# Mutating a minibinder against a class IV adenylate cyclase

The target is a class IV adenylate cyclase from Thermoprotei.

Target sequence: MKEVEVKARASLEDVRRKLTKLGARRIRVEVQEDLYFSHPCRDFAESDEALRLRVVGGEVELTYKGPREPGRVKSRVEVTVRLDDLERALAILSYLGFKELATVKKLREVYVLNDVEVCLDRVEGLGEFVEVESRGASSRELVELLEELGAGELVAETYLELVLRRSSTPPNS

Starting binder sequence: GPKYEPIATFPFKTKDGNTIKFILYEDVNDDNEDTWFADVFTEYPDGTKTEKKKLNFEEFYKEAFKAQMQ

In silico complex, binder last:
């Protein structure tokens, strides 16, 4: 299952105003805590893979993400299953040799505008972002939507990559 | 002036079988999330509820993540 998505930095206040003017509908607000894991025998950074447990709305989701396709950031295989027990999921991963690599915490607002899902993300330690995704739209169409919403710099990195980059560059003083 | 509307409810079950509920409100005339606030209360299995407490947005953000992970 492949979806096309594009991320940009943005002022969420400004984007929210424009989404309202465009008639977009906010369908949910989520408190997401994402725990990412390293594989015991495979270098996920090199293979461009990810394994994540997401805690959202008191529910737990386990997601595998496959390598991104070459070129612009646009699509990758994602497989998700819902779990009913976070502690048991953590234990299973631990016995298999997976280790916690990083945590990404965000408040996400999800809007729908025509066939596009627009996510407004406030990410702890990273700031504000907008993600747009669709199964039917091209990456060019999604970039054009981001421009219409007044979004800033396009961001090719995942939140995990951004978090890991910050951790590897300790702050002065 | 300000007109508040609920935008989300976050129910988190506790280990004791209770539910901590947050209700997040926005000012429909202001796109700045700094003006958002939440009510929080505990709901017991018999349907009774504690008195609600008002949290500003920063407090809500911190407390909601804490409640989710307990």
């Amino acid at each position: 299952m492949k979806e096309v998505e594009v991320k940009a930095r943005a002022s969420l206040e400004d984007v929210r105003r424009k989404l309202t003017k465009l008639g977009a509908r906010r369908i949910r607000v989520e408190v997401q805590e994402d725990l990412y894991f390293s594989h015991p025998c495979r270098d996920f950074a090199e293979s461009d893979e990810a394994l994540r447990l997401r805690v959202v709305g008191g529910e737990v989701e386990l997601t595998y993400k496959g390598p991104r396709e070459p070129g612009r950031v646009k699509s990758r295989v994602e497989v998700t299953v819902r779990l009913d027990d976070l502690e048991r999921a953590l234990a299973i991963l631990s016995y298999l040799g997976f280790k916690e690599l990083a945590t990404v915490k965000k408040l996400r607002e999800v809007y729908v505008l025509n066939d596009v899902e627009v996510c407004l993300d406030r990410v702890e330690g990273l700031g504000e972002f907008v993600e747009v995704e669709s199964r039917g739209a091209s990456s060019r169409e999604l970039v054009e939507l981001l421009e219409e919403l007044g979004a800033g710099e396009l961001v090719a990195e995942t939140y995990l990559e951004l978090v890991l980059r910050r951790s590897s560059t300790p702050p002065n003083s | 002036g300000p007109k508040y509307e609920p935008i989300a409810t976050f129910p988190f079950k506790t280990k004791d079988g209770n539910t901590i509920k947050f209700i997040l409100y926005e000012d429909v005339n202001d796109d700045n999330e700094d003006t958002w606030f939440a009510d929080v209360f505990t709901e017991y299995p018999d349907g009774t509820k504690t008195e609600k407490k008002k949290l500003n947005f920063e407090e809500f953000y911190k407390e909601a993540f804490k409640a989710q992970m307990q």

All structures and binding outcomes here are computed, and none has been measured.

## Round 1: Y61D

Q: Gain, loss or no change in binding from Y61D?

A: A large predicted loss. In the binder's helix, Y61 rests against target L107. With aspartate there, the model cannot place the binder reliably. A short, charged side chain is probably a poor substitute for an aromatic ring beside a leucine. The starting design stays.

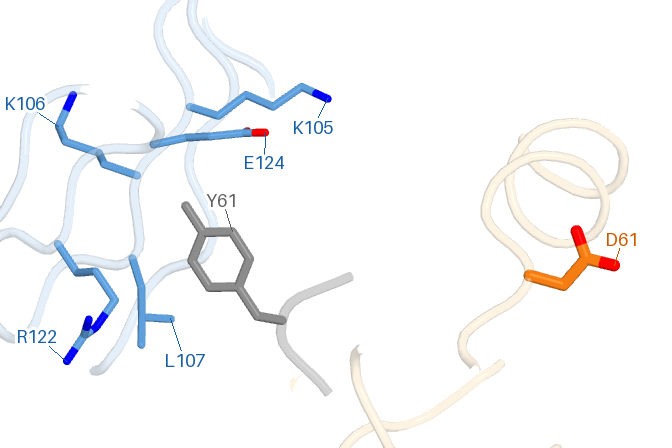
Y61D, overlaid on the earlier pose near target K105, K106, L107, R122 and E124, with the old side chain gray, the new one orange and target residues blue. Here and below, any dashes link polar atoms that lie close in one sampled model; the text counts only contacts that most of the models share.

## Round 2: F12L

Q: Is there any binding benefit from F12L?

A: None; it is predicted to be a major liability. F12, in the binder's first strand, only grazes target G58, while leucine lies against G57 in the same loop. That small shift does not explain the drop, though the ring may help support the binder's own fold. F12 stays.

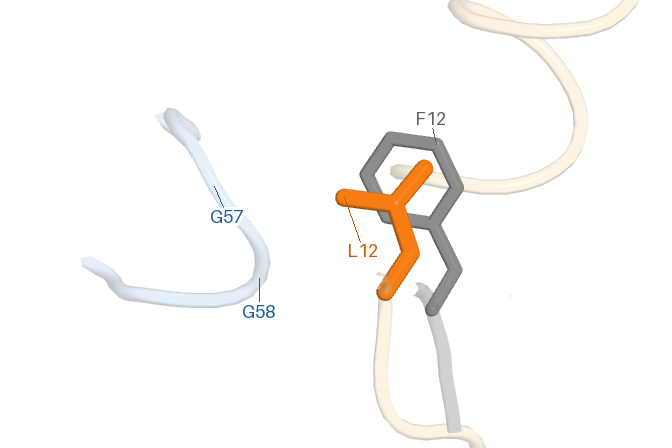
F12L beside target G57 and G58.

## Round 3: F65H

Q: Does F65H leave binding unchanged?

A: No, predicted binding goes up. F65, in the binder's helix, lies across target V31, Q32, E33, K105 and K106. Histidine keeps the packing on V31 and K105 and forms a hydrogen bond to target E33. A ring that can both pack and bond seems to suit this partly charged strand surface. F65H is carried forward.

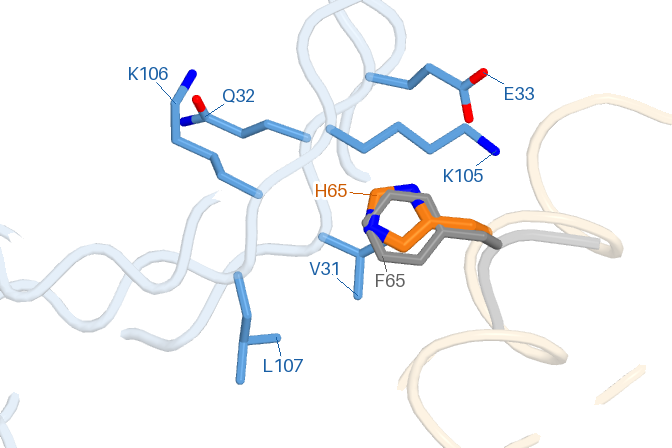
F65H among target V31, Q32, E33, K105, K106 and L107.

## Round 4: E33P

Q: Is the binder mutation E33P favourable for binding?

A: No, it is predicted to be unfavourable. The binder's loop residue E33 forms salt bridges with target R16 and R122, although it also sits near the like charge of target E128. Proline only brushes the two arginines. Binder H65 adds packing on the target's own E33, but in this setting little seems to replace the lost salt bridges. The mutation is dropped.

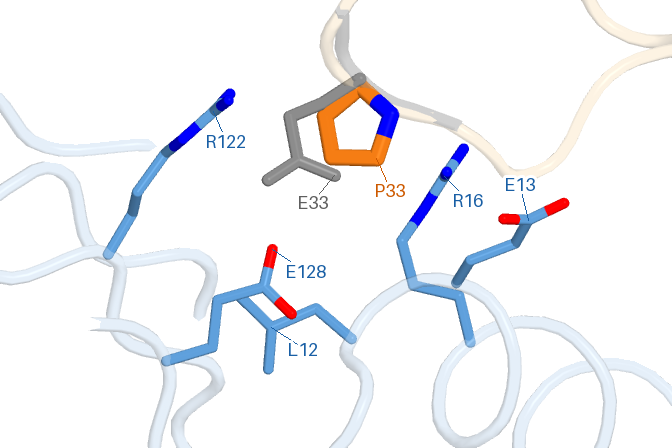
E33P near target L12, E13, R16, R122 and E128.

## Round 5: Y44R/T48S/H65F

Q: Gain, loss or no change from Y44R/T48S/H65F?

A: A predicted loss. Binder loop positions 44 and 48 make no lasting target contact before or after. Phenylalanine at 65 regains its broader packing but gives up the hydrogen bond to target E33, and binder Y61 picks up a bond to the backbone of target E124. Round 3 makes H65F the likely cause, although the loop mutations may contribute. None is kept.

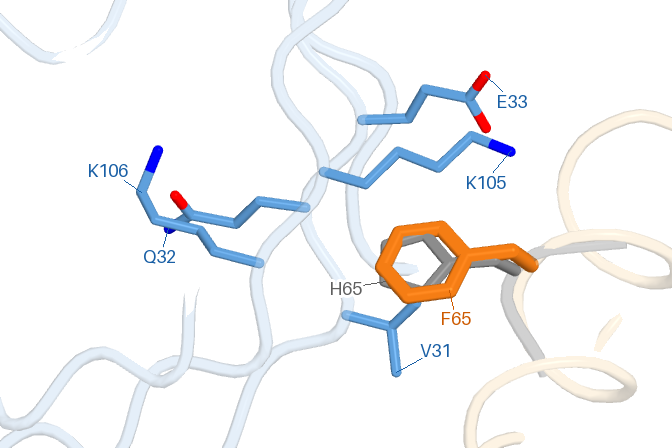
H65F against target V31, Q32, E33, K105 and K106.

## Round 6: D31P

Q: Does D31P bring any binding benefit?

A: Yes, a predicted benefit. The binder's loop residue D31 packs against E13 and R17 on a target helix, with a backbone hydrogen bond to R16 and a salt bridge to R17. Proline keeps everything except the salt bridge. Removing a negative charge beside target E13 may help, as may stiffening the loop. D31P joins F65H in the best design so far.

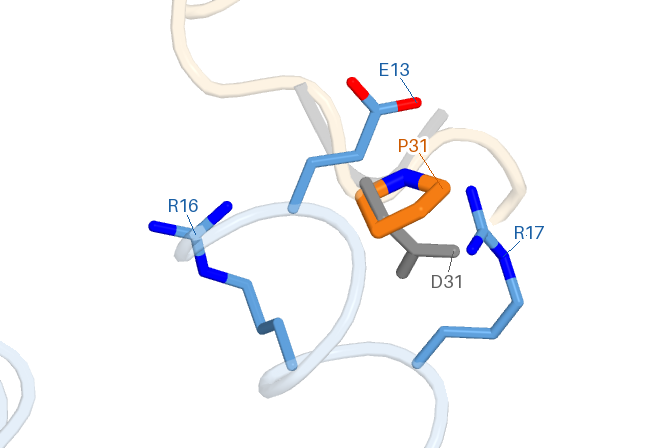
D31P beside target E13, R16 and R17.

## Round 7: T42I

Q: Does T42I leave binding unchanged?

A: Yes, essentially unchanged in the prediction. Position 42 lies in the binder's third strand, and neither residue holds a contact with the target. Both branch at the beta carbon and suit strands, so the swap probably disturbs little. T42 stays.

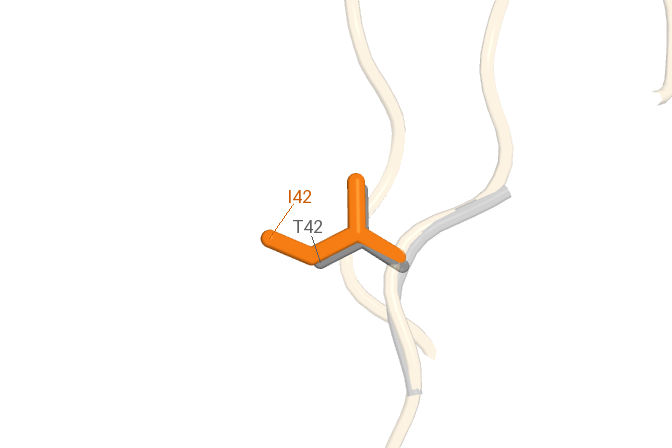
T42I, with no target residue near enough to draw.

## Round 8: E58K/Y61F/H65F

Q: Would you call E58K/Y61F/H65F a favourable change?

A: No, the model finds it unfavourable. All three sit in the binder's helix. In the best design so far, E58 forms a salt bridge with target R122, which lysine cannot make. Y61 hydrogen-bonds to target E124 and the K105 backbone; phenylalanine loses those bonds but packs on K106, L107, R122 and E124. H65F again removes the bond to target E33.

Elsewhere, binder A64 gains contact with target V31, and binder Q68 loses contact with V56. The missing polar interactions plausibly explain the decline, but no single mutation can be blamed. The set is dropped.

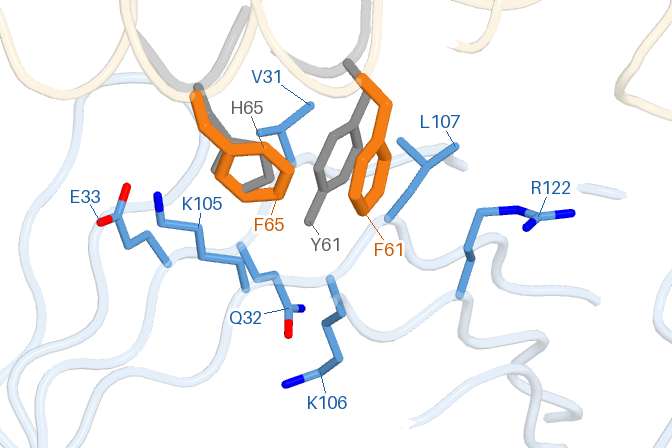
H65F and Y61F with target V31, Q32, E33, K105, K106, L107 and R122.

## Round 9: F10K/E58Y/H65V

Q: Gain, loss or no change from F10K/E58Y/H65V?

A: A large predicted loss, with no dependable bound structure. Beforehand, F10 in the binder's first strand covers target V29, E30 and V31, while binder E58 pairs with target R122 and H65 bonds to target E33. The mutations put a charge by the valines and remove the groups behind both polar links. Any of these could matter, and none is kept.

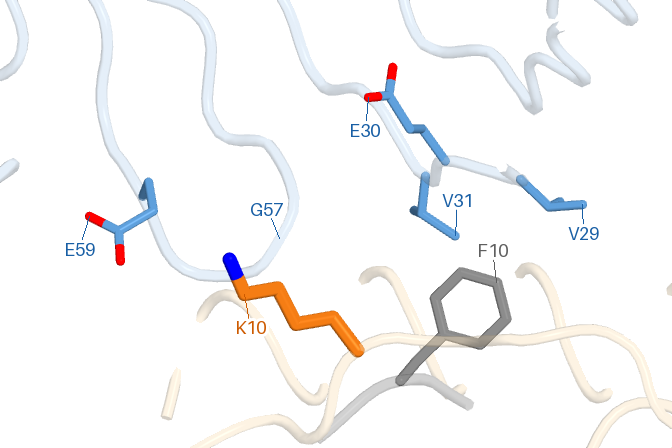
F10K, overlaid on the earlier pose near target V29, E30, V31, G57 and E59.

## Round 10: A8E/W36K/M69F

Q: Any binding benefit from A8E/W36K/M69F?

A: None; the set is a severe predicted liability, and its position on the target is uncertain. In the best design so far, strand residue A8 touches target V29, loop residue W36 lies on target R16, and helix residue M69 meets target E33 and V55. Glutamate beside a valine, lysine beside an arginine and a rigid ring replacing a flexible chain could each do harm. Their effects cannot be separated, and all are dropped.

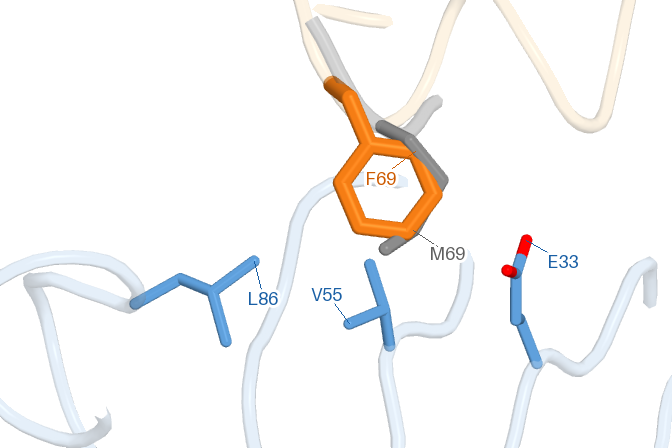
M69F near target E33, V55 and L86.

## Round 11: M69L

Q: Does M69L leave binding unchanged?

A: No, predicted binding goes down. Near the end of the binder's helix, leucine touches the same target residues as methionine, E33 and V55, and binder A64 gains contact with V31. These contacts do not account for the loss. Perhaps the longer, unbranched methionine fits more closely. M69 stays.

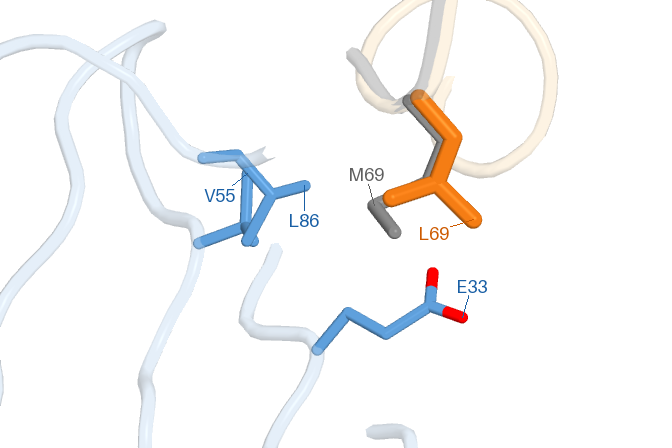
M69L beside target E33, V55 and L86.

## Round 12: W36Q

Q: Is W36Q favourable for binding the target?

A: No, it is predicted to be strongly unfavourable. Binder W36 packs against target R16, whereas glutamine here hardly reaches R16 or E109. Binder P31 also loses its packing on target E13 and R17. Binder Y61 loses its hydrogen bond to target E124, while gaining packing on K105 and a bond to the K106 backbone. In this version of the loop, the large ring appears to help seat its neighbours. The mutation is dropped.

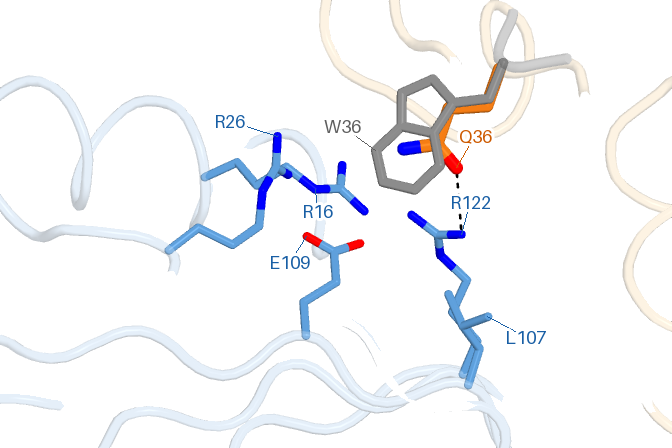
W36Q near target R16, R26, L107, E109 and R122.

## Round 13: Q68T

Q: Gain, loss or no change from Q68T?

A: A predicted loss. From the binder's helix, Q68 hydrogen-bonds to the backbone of target V31, V55 and G57 and packs on V55 and V56. Threonine keeps only the V55 packing, probably because it is too short to make those bonds. New contacts from binder A64, H65 and M69 to target V31, K106 and L35, respectively, apparently fail to compensate. Q68 stays.

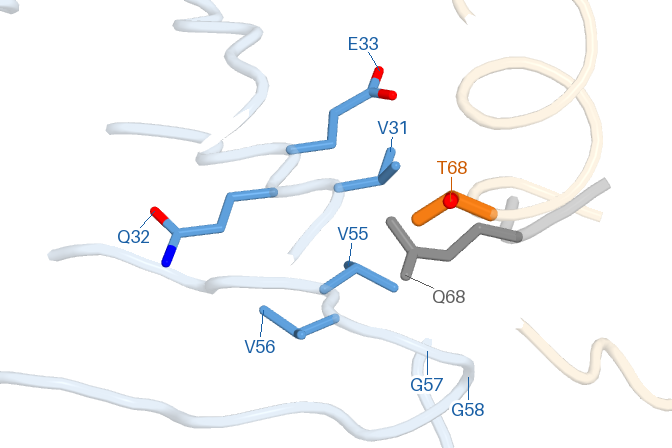
Q68T among target V31, Q32, E33, V55, V56, G57 and G58.

## Round 14: E58D

Q: Is there any binding benefit from E58D?

A: No real benefit or harm is predicted. Aspartate at this binder helix position keeps glutamate's salt bridge with target R122. The long, flexible arginine can presumably accommodate either acid. E58 stays.

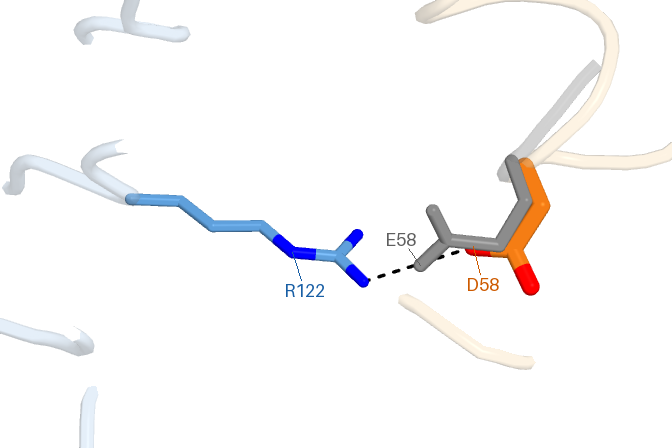
E58D beside target R122.

## Round 15: E33P/W36Q/Y61F

Q: Does E33P/W36Q/Y61F leave binding unchanged?

A: No, predicted binding goes up. Binder E33 gives up its salt bridges with target R16 and R122, but the replacement removes a negative charge near target E109 and E128. Proline now packs on target L12, E13 and R16, with a backbone hydrogen bond to R122. Q36 trades tryptophan's packing on R16 for hydrogen bonds to target E109 and R122.

In the binder's helix, F61 loses tyrosine's hydrogen bonds but packs on target K105, K106, L107 and E124. Binder E26 gains a salt bridge with target R16, though it also nears the like charge of E109, and binder A64 meets target V31.

E33P and W36Q each lowered predicted binding alone, so their effects depend on the surrounding sequence. Together they may let the loop settle differently, but the contribution of Y61F is not isolated. All three are carried forward.

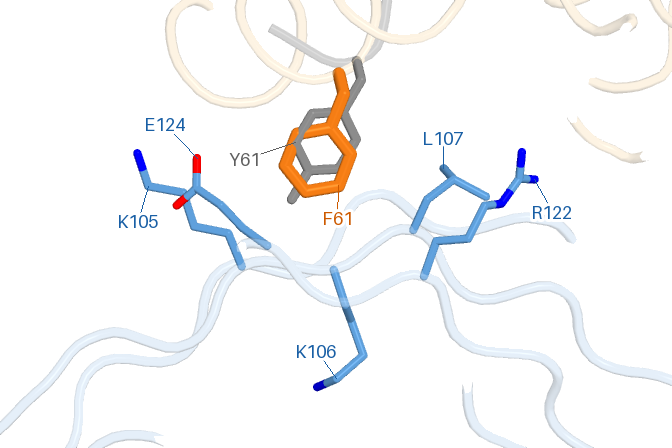
Y61F against target K105, K106, L107, R122 and E124.

## Round 16: P31N

Q: Would P31N count as a favourable change?

A: It is predicted to be about neutral. Asparagine in this binder loop keeps the packing on target E13 and R17 and the backbone bond to R16. It adds packing on R16, and binder P33 adds packing on target R122. This suggests that losing aspartate's charge mattered more in round 6 than proline's rigidity, although the surrounding loop has since changed. P31 stays.

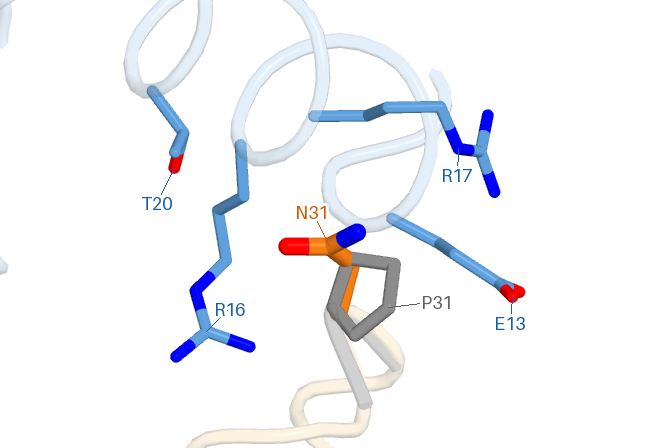
P31N near target E13, R16, R17 and T20.

## Round 17: N32F

Q: Gain, loss or no change from N32F?

A: A large predicted loss. Both side chains at this binder loop position touch target E13, but with phenylalanine, neighbouring P31 loses its packing on target E13 and R17. Binder P33 gains contact with target R122, and binder E26 no longer sits near target E109, apparently to little avail. The bulky ring may push the loop out of place. N32 stays.

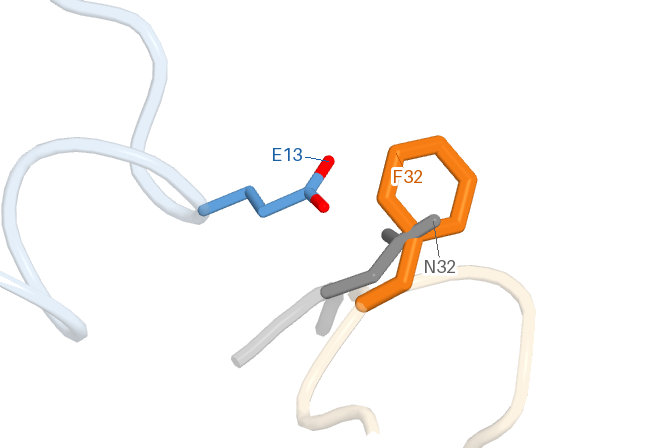
N32F beside target E13.

## The final design

The best design overall comes from round 15 and carries D31P/E33P/W36Q/Y61F/F65H. It is predicted to bind far better than the starting design, and its interface is modelled with confidence.

Final binder sequence: GPKYEPIATFPFKTKDGNTIKFILYEDVNDPNPDTQFADVFTEYPDGTKTEKKKLNFEEFFKEAHKAQMQ

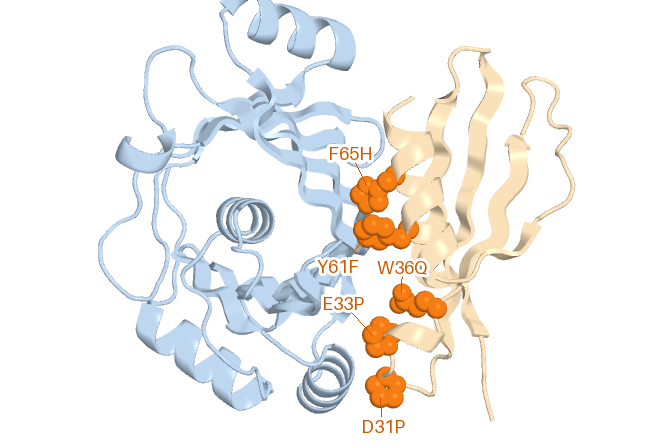
The whole final complex, with the target pale blue, the binder pale orange and the side chains that differ from the start as orange spheres.

## What the predictions favour for this target

The binder's helix carries much of the interface. The predictions favour an aromatic ring at 61 over target L107, flanked by binder F57 and F60. They also favour histidine at 65 to bond with target E33, glutamine at 68 to reach the target backbone, and methionine at 69 against target V55. Either acid serves at 58 in the setting tested.

In the first strand, binder I7, A8 and F10 cover target R26 and V29 to V31, although none is tested alone. F12 is worth keeping despite its slight contact. From the second strand, binder E26 pairs with target R16 and R26.

The binder's loop faces a mixture of charges, including target E13, R16, E109 and R122. Here the predictions favour an uncharged proline or asparagine at 31, asparagine at 32, and P33 with Q36, a pairing seen only alongside F61.

They argue against aspartate at 61, a bulky ring at 32, leucine at 12 or 69, threonine at 68, and making either E33P or W36Q alone.